Our target is a DUF5753 domain-containing protein from Oomycota, possibly just one domain of it: MVHYTLAGRVSSEEYAICDRLLDIMAAILPDCQITKLPSRTDRWPNDAAKLMRLYGFNLPTSSNLVISDVAIWTDTGRLLCSDVDTFSTFVGRNYGVQLDLTEAEVLLYIKANVDELRRQEQQAGDMAT

Our starting design is a minibinder of 63 residues: SNSEEAKRRNLRIQILFAYIKIMDAKGIDFDKYIDEVAEMLEKSSDKELEEILKKLEEILKKQ

Computed backbone of the complex, before any changes:
Amino acid sequence: MVHYTLAGRVSSEEYAICDRLLDIMAAILPDCQITKLPSRTDRWPNDAAKLMRLYGFNLPTSSNLVISDVAIWTDTGRLLCSDVDTFSTFVGRNYGVQLDLTEAEVLLYIKANVDELRRQEQQAGDMAT
Amino acid sequence: SNSEEAKRRNLRIQILFAYIKIMDAKGIDFDKYIDEVAEMLEKSSDKELEEILKKLEEILKKQ
Repeated sequence: MVHYTLAGRVSSEEYAICDRLLDIMAAILPDCQITKLPSRTDRWPNDAAKLMRLYGFNLPTSSNLVISDVAIWTDTGRLLCSDVDTFSTFVGRNYGVQLDLTEAEVLLYIKANVDELRRQEQQAGDMAT
Repeated sequence: SNSEEAKRRNLRIQILFAYIKIMDAKGIDFDKYIDEVAEMLEKSSDKELEEILKKLEEILKKQ
């Protein structure tokens, strides 16, 4: 069993592609678990900084600002990758899964992911403490 | 072991991000509390972490 965690900027193309690759992997692989930690675009720099400061992930930065849109890790506790090209290569090489989306399809998945995050935020805001 | 520690760390990260999402949705500045919450999570047992995450996920999913 392998547990993959994807964190990233929900409005990014890289998040959408990695999200779809993970969903395909979970559908094909019987012992694959997935956790998704999407962040709003305005939150992602702060959320990514917390991954680095509190949990030691070495994400790419420029002038102390995270420049990647995704971070993917496994149960080893180490960062697997921080970009879609590296993750796509890893998935293709290890699992034979390849994803070839048009730009229109990527935008559709971005919209779906953004809408789901908004739904979760609305529900969380509506819950009584 | 290192594998067990990595799984606990992933659980703590999931809990932290759940708190971030919930507090942001309620208009609360979680950055004021982040270090205290992270420290509490570091001291929590596996059973306590699982219980916390389950409660927070119910809030986020609502079903």

At the center of the site, the target offers a hydrophobic patch made of Leu37, Leu51, Tyr55, Phe57 and Trp73. The binder's first helix lies across it, reaching from the target loop at Asp75 to Arg78 over to the target helix bearing Leu117 and Ala124. The binder's second helix meets a charged stretch that includes target Asp47, Lys50 and Arg53, and its third sits near target Met127. Every structure and binding effect we discuss is computed, and none is an experimental observation.

We begin with D31K, in the binder's second helix, where Asp31 forms a salt bridge with target Lys50. This mutant ranks far lower than the starting design and cannot be placed reliably on the target. The likely reason is that an attractive pair has become two lysines repelling each other. The starting design remains the incumbent, our best so far.

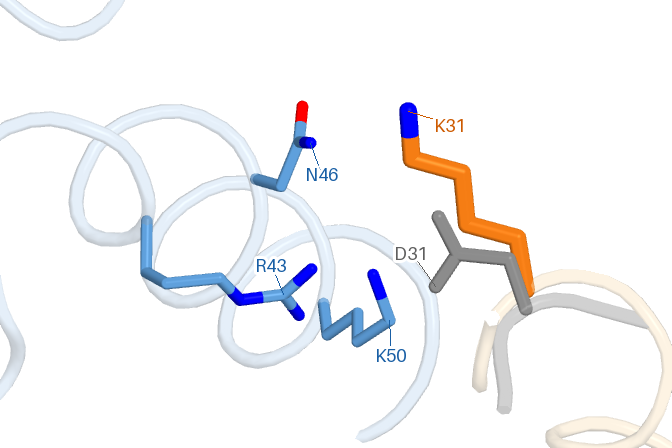
D31K overlaid on the earlier design's pose, with the old side chain in gray, the new one in orange, and target Arg43, Asn46 and Lys50 in blue. These views use one predicted model apiece and draw its polar contacts as dashes; the text goes by what most predictions agree on, which may be fewer bonds.

A6Y/K21Y changes both ends of the first helix. Ala6 rests against target Asp75 and Thr76, while Lys21 touches target Leu117 and hydrogen-bonds to Gln120. The mutant is a better predicted binder and becomes the incumbent, so both tyrosines carry forward. Tyr6 covers the target loop from Asp75 through Arg78, and Tyr21 keeps the Leu117 contact while lying against target Pro38 and hydrogen-bonding to its backbone. Between them, binder Asn10 gains a hydrogen bond to the backbone of target Thr74, and binder Ile13 reaches target Leu51. The rings may seat the whole helix more snugly, though we cannot divide the credit.

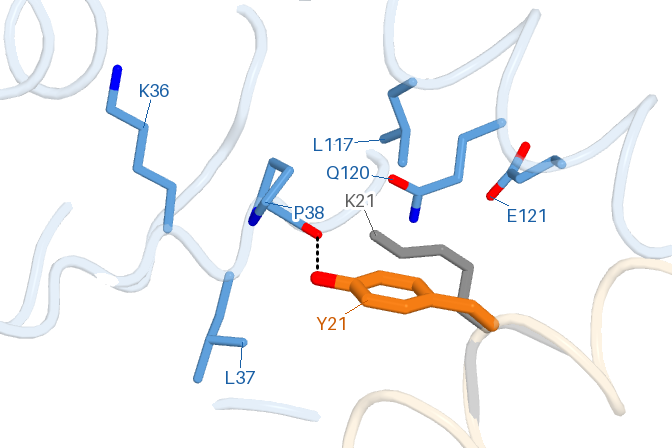
K21Y among target Pro38, Leu117 and Gln120.

Next is L16F/I59D. Binder Leu16 grazes target Leu54 and Tyr55, and Ile59, in the third helix, brushes target Gln123, Ala124 and Met127. The pair is predicted to impair binding severely, and no dependable arrangement emerges. The ring may crowd the interface, or the aspartate may disturb the binder's own hydrophobic packing.

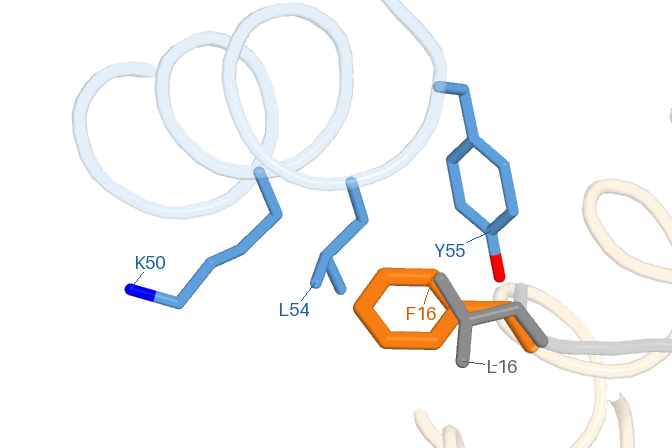
L16F beside target Lys50, Leu54 and Tyr55.

In N10L/D24N, Asn10 starts out hydrogen-bonded to target Trp73 and the Thr74 backbone, while Asp24 pairs with target Arg40, close to the like charge of Glu121. This mutant ranks lower. Leu10 leans on target His3 and Thr5, and Asn24 makes only glancing contacts. Losing the hydrogen bonds, the salt bridge or both could account for the drop.

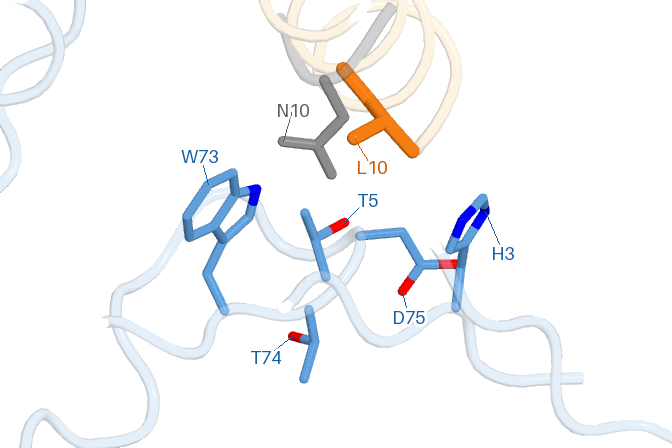
N10L with target His3, Thr5, Trp73 and Thr74.

L41Q replaces a second-helix leucine that only just reaches target Tyr55. The result is a poorer predicted binder. Gln41 does hydrogen-bond to Tyr55, but binder Asp35 loses its salt bridge to target Arg53, and binder Ala38 leaves target Leu54. The helix seems to shift, so that a new bond costs more than it brings.

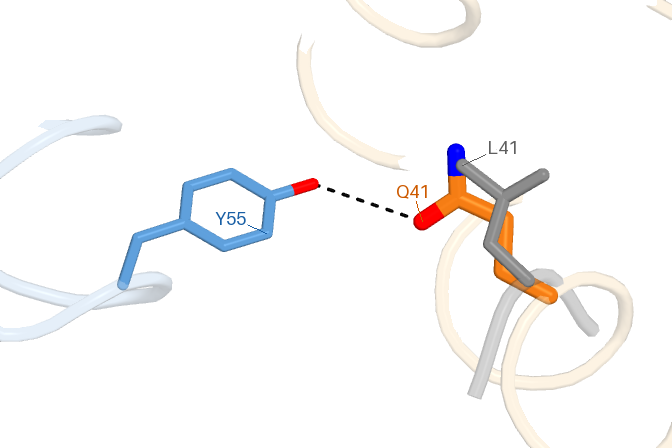
L41Q next to target Tyr55.

Now take Y6N/K26F, where Tyr6 lies along the target's Asp75 loop and Lys26 touches target Ala128. It is predicted to destabilize the complex greatly. Phe26 still touches Ala128, while Asn6 hydrogen-bonds to the loop's backbone but falls short of Arg78. Polar bonds may be a poor substitute for the ring's broad surface, although Phe26 could share the blame.

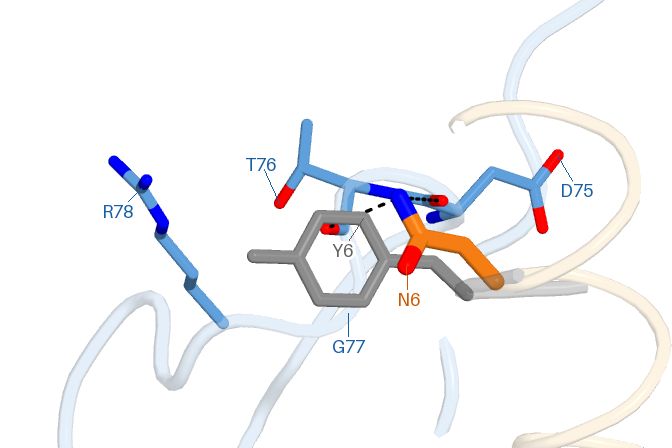
Y6N against target Asp75, Thr76, Gly77 and Arg78.

R9F/D31N alters Arg9, which contacts target Phe57 and hydrogen-bonds to the backbone of Thr74, Gly77 and Arg78, along with Asp31, the partner of target Lys50. The mutant ranks far below the incumbent, with its position on the target unresolved. Phenylalanine cannot donate those hydrogen bonds and asparagine cannot form a salt bridge, so either replacement might be responsible.

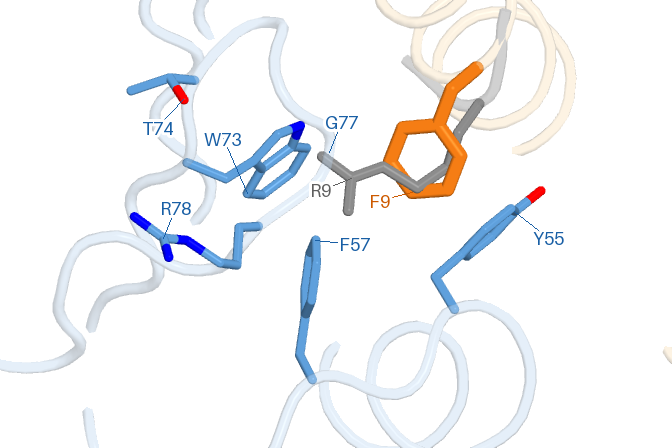
R9F with target Phe57, Thr74, Gly77 and Arg78.

With Y6K, the only change is to the tyrosine covering target Asp75 through Arg78. This replacement is predicted to be very harmful, leaving no trustworthy model of the complex. We might expect lysine to pair with Asp75, but Arg78 is also nearby, and a flexible, charged chain probably cannot cover the loop as a flat ring does.

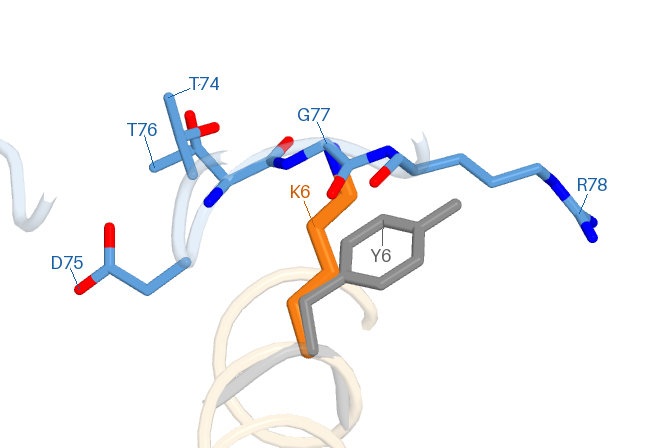
Y6K overlaid on the earlier design's pose, beside target Thr74 through Arg78.

Consider A38M/I59N. Ala38 sits against target Leu54, and Ile59 skims the target helix around Ala124. Here we get a much poorer predicted binder, whose placement is uncertain. Methionine may be too long for the space, or asparagine too polar for the third helix, but we have no reliable contacts to decide by.

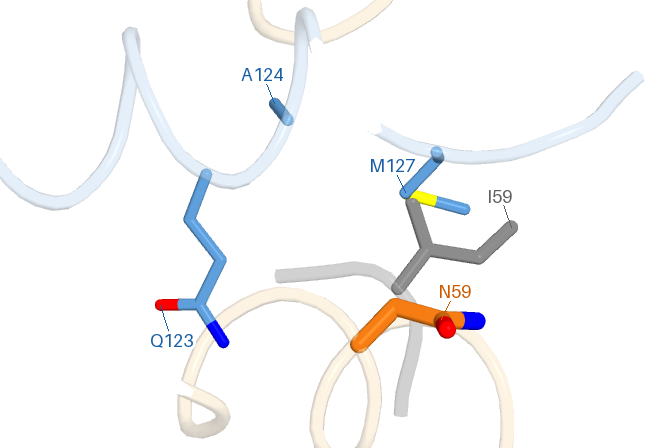
I59N near target Gln123, Ala124 and Met127.

Y6A/K62Q returns the tyrosine on the target's Asp75 loop to alanine and changes Lys62, in the binder's tail, which lightly touches target Arg119 and Gln120. It ranks far lower. Ala6 reaches only target Thr76, binder Ile13 loses target Leu51, and Gln62 grazes target Gln123. Since position 62 is marginal before and after, the missing ring is the likelier cause.

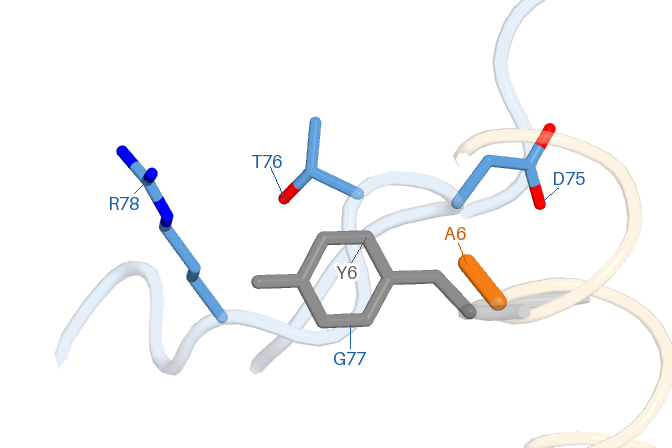
Y6A at the target loop from Asp75 to Arg78.

What about N10D? Asn10 hydrogen-bonds to target Trp73 and the backbone of Thr74, and aspartate has nearly the same shape. The replacement is predicted to impair binding sharply, and the binder finds no convincing position. Aspartate lacks the amide's hydrogen-bond donor and brings a negative charge near target Asp75, which plausibly matters more than shape.

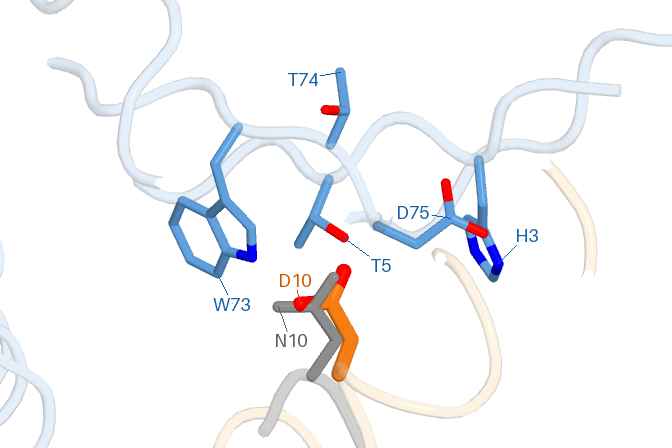
N10D overlaid on the earlier design's pose, with target Trp73, Thr74 and Asp75.

D35R takes us to the second helix, where Asp35 forms a salt bridge with target Arg53. The prediction is a strongly destabilized complex with no well-defined geometry. As at position 31, a positive side chain probably meets repulsion where an acid had a partner.

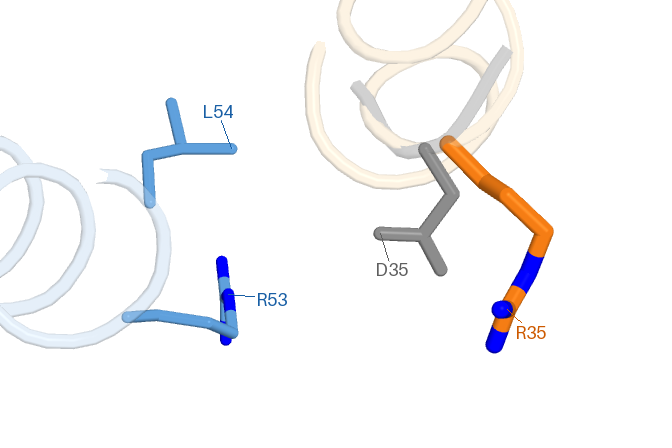
D35R beside target Arg53 and Leu54.

I13K/Q14R changes the middle of the first helix. Ile13 nestles among target Leu51, Tyr55, Phe57 and Trp73, and Gln14 touches target Thr35. This mutant ranks far lower and yields no credible interface. Burying a lysine in that hydrophobic patch should be costly, though Arg14 may contribute too.

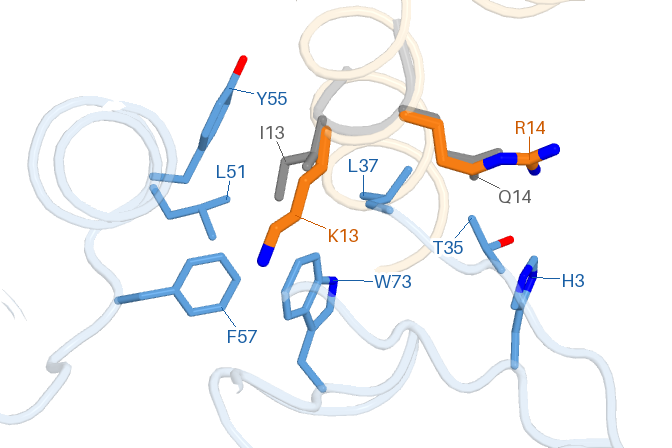
I13K/Q14R overlaid on the earlier design's pose, with target Thr35, Leu51, Tyr55, Phe57 and Trp73.

L16W revisits the leucine in light contact with target Leu54 and Tyr55. It makes a far poorer predicted binder, without a reliable bound structure. Light contact need not mean spare room, and the bulky indole may hold the two proteins apart, which would also fit the earlier mutant containing Phe16.

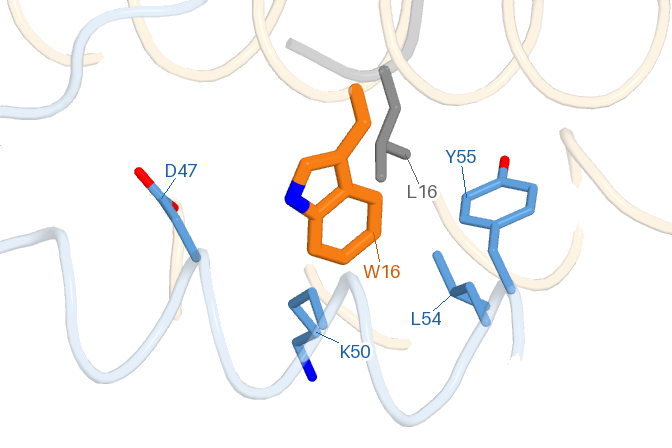
L16W among target Asp47, Lys50, Leu54 and Tyr55.

In F30R, the old residue is a second-helix phenylalanine that brushes target Lys50. The replacement is predicted to improve binding, and this mutant becomes the incumbent. Arg30 forms a salt bridge with target Asp47, hydrogen-bonds to Asn46 and lies against Arg43 despite their like charges. Elsewhere, binder Tyr21 gains target Leu37, while binder Ile20 loses target Asp47 and Lys50, and binder Asp24 loses target Arg40. Arginine's reach and polar tip apparently suit this edge of the site well enough to outweigh those losses.

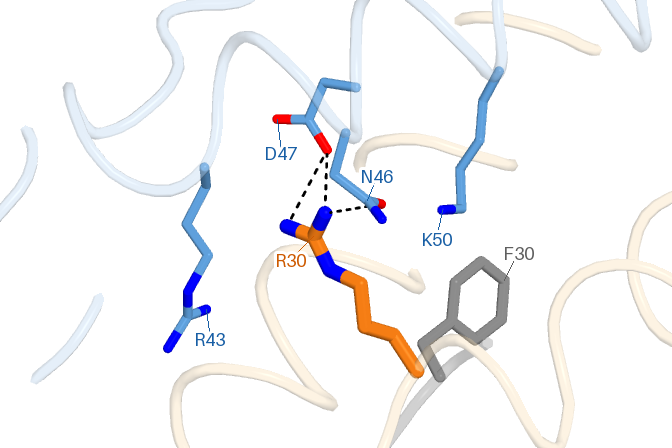
F30R with target Arg43, Asn46, Asp47 and Lys50.

From that design comes Y6A/R30L, replacing the tyrosine on the target's Asp75 loop and the arginine that engages target Arg43, Asn46 and Asp47. The combination is predicted to be very harmful. Ala6 again touches only target Thr76, and Leu30 rests on target Lys50 without the polar bonds. Both losses probably count, in proportions we cannot tell.

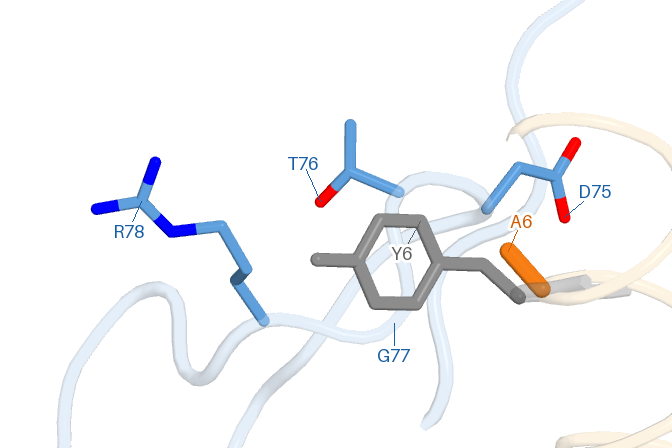
Y6A facing target Asp75, Thr76, Gly77 and Arg78.

D31F/Q63L changes the aspartate paired with target Lys50 and the binder's terminal glutamine, which scarcely meets target Gln123. It ranks far below the incumbent, and its binding mode is unclear. The lost salt bridge is the natural suspect, since every mutant lacking Asp31 fares badly.

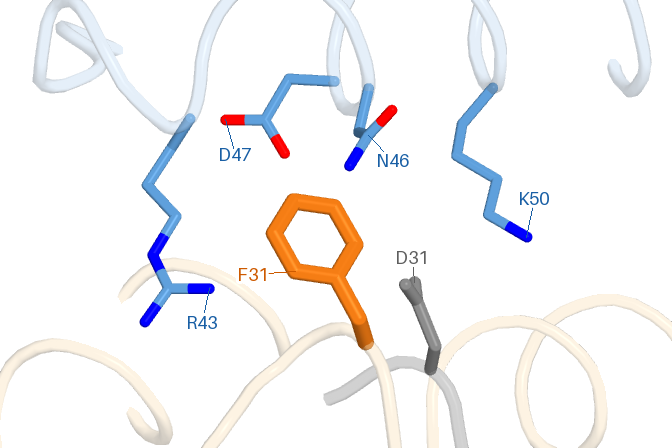
D31F near target Arg43, Asn46, Asp47 and Lys50.

I13S puts serine in place of the isoleucine surrounded by target Leu51, Tyr55, Phe57 and Trp73. It is predicted to destabilize the complex severely, and no placement is dependable. A small polar side chain presumably leaves the hydrophobic patch unfilled, suggesting that the position is sensitive even without an added charge.

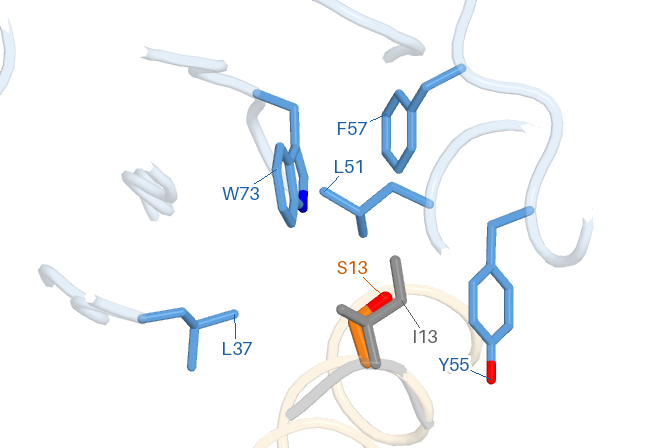
I13S overlaid on the earlier design's pose, with target Leu51, Tyr55, Phe57 and Trp73.

The best design overall is therefore A6Y/K21Y/F30R, which ranks far higher than the start and has a confidently predicted interface: SNSEEYKRRNLRIQILFAYIYIMDAKGIDRDKYIDEVAEMLEKSSDKELEEILKKLEEILKKQ

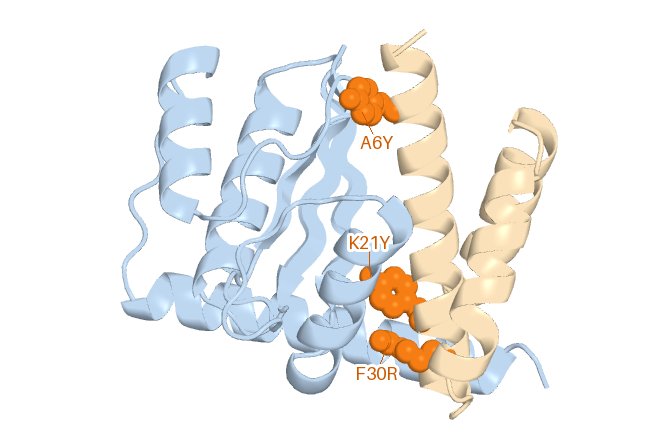
The whole final complex, with the target in pale blue, the binder in pale orange, and the side chains changed by A6Y/K21Y/F30R as orange spheres.

So what does this target want from a binder? The predictions favor a first helix with a hydrophobic middle, where Ile13 fills the patch around target Leu51 and Trp73, supported by Phe17, which is never varied here. They favor tyrosine at position 6 to cover the target's Asp75 loop, with the hydrogen-bond donors Arg9 and Asn10 alongside. Tyr21 fits against target Pro38 and Leu117, although its benefit is never isolated. On the second helix, they favor matching charges locally: Arg30 for target Asp47, Asp31 for target Lys50, and Asp35 for target Arg53.

The same predictions argue against reversing the charge at binder positions 31 or 35, against polar side chains at 13, and against trading the ring at 6 for something small or charged. They also disfavor an acid at 10, a bulky aromatic at 16 and glutamine at 41, where a new hydrogen bond comes with the loss of contacts already in place.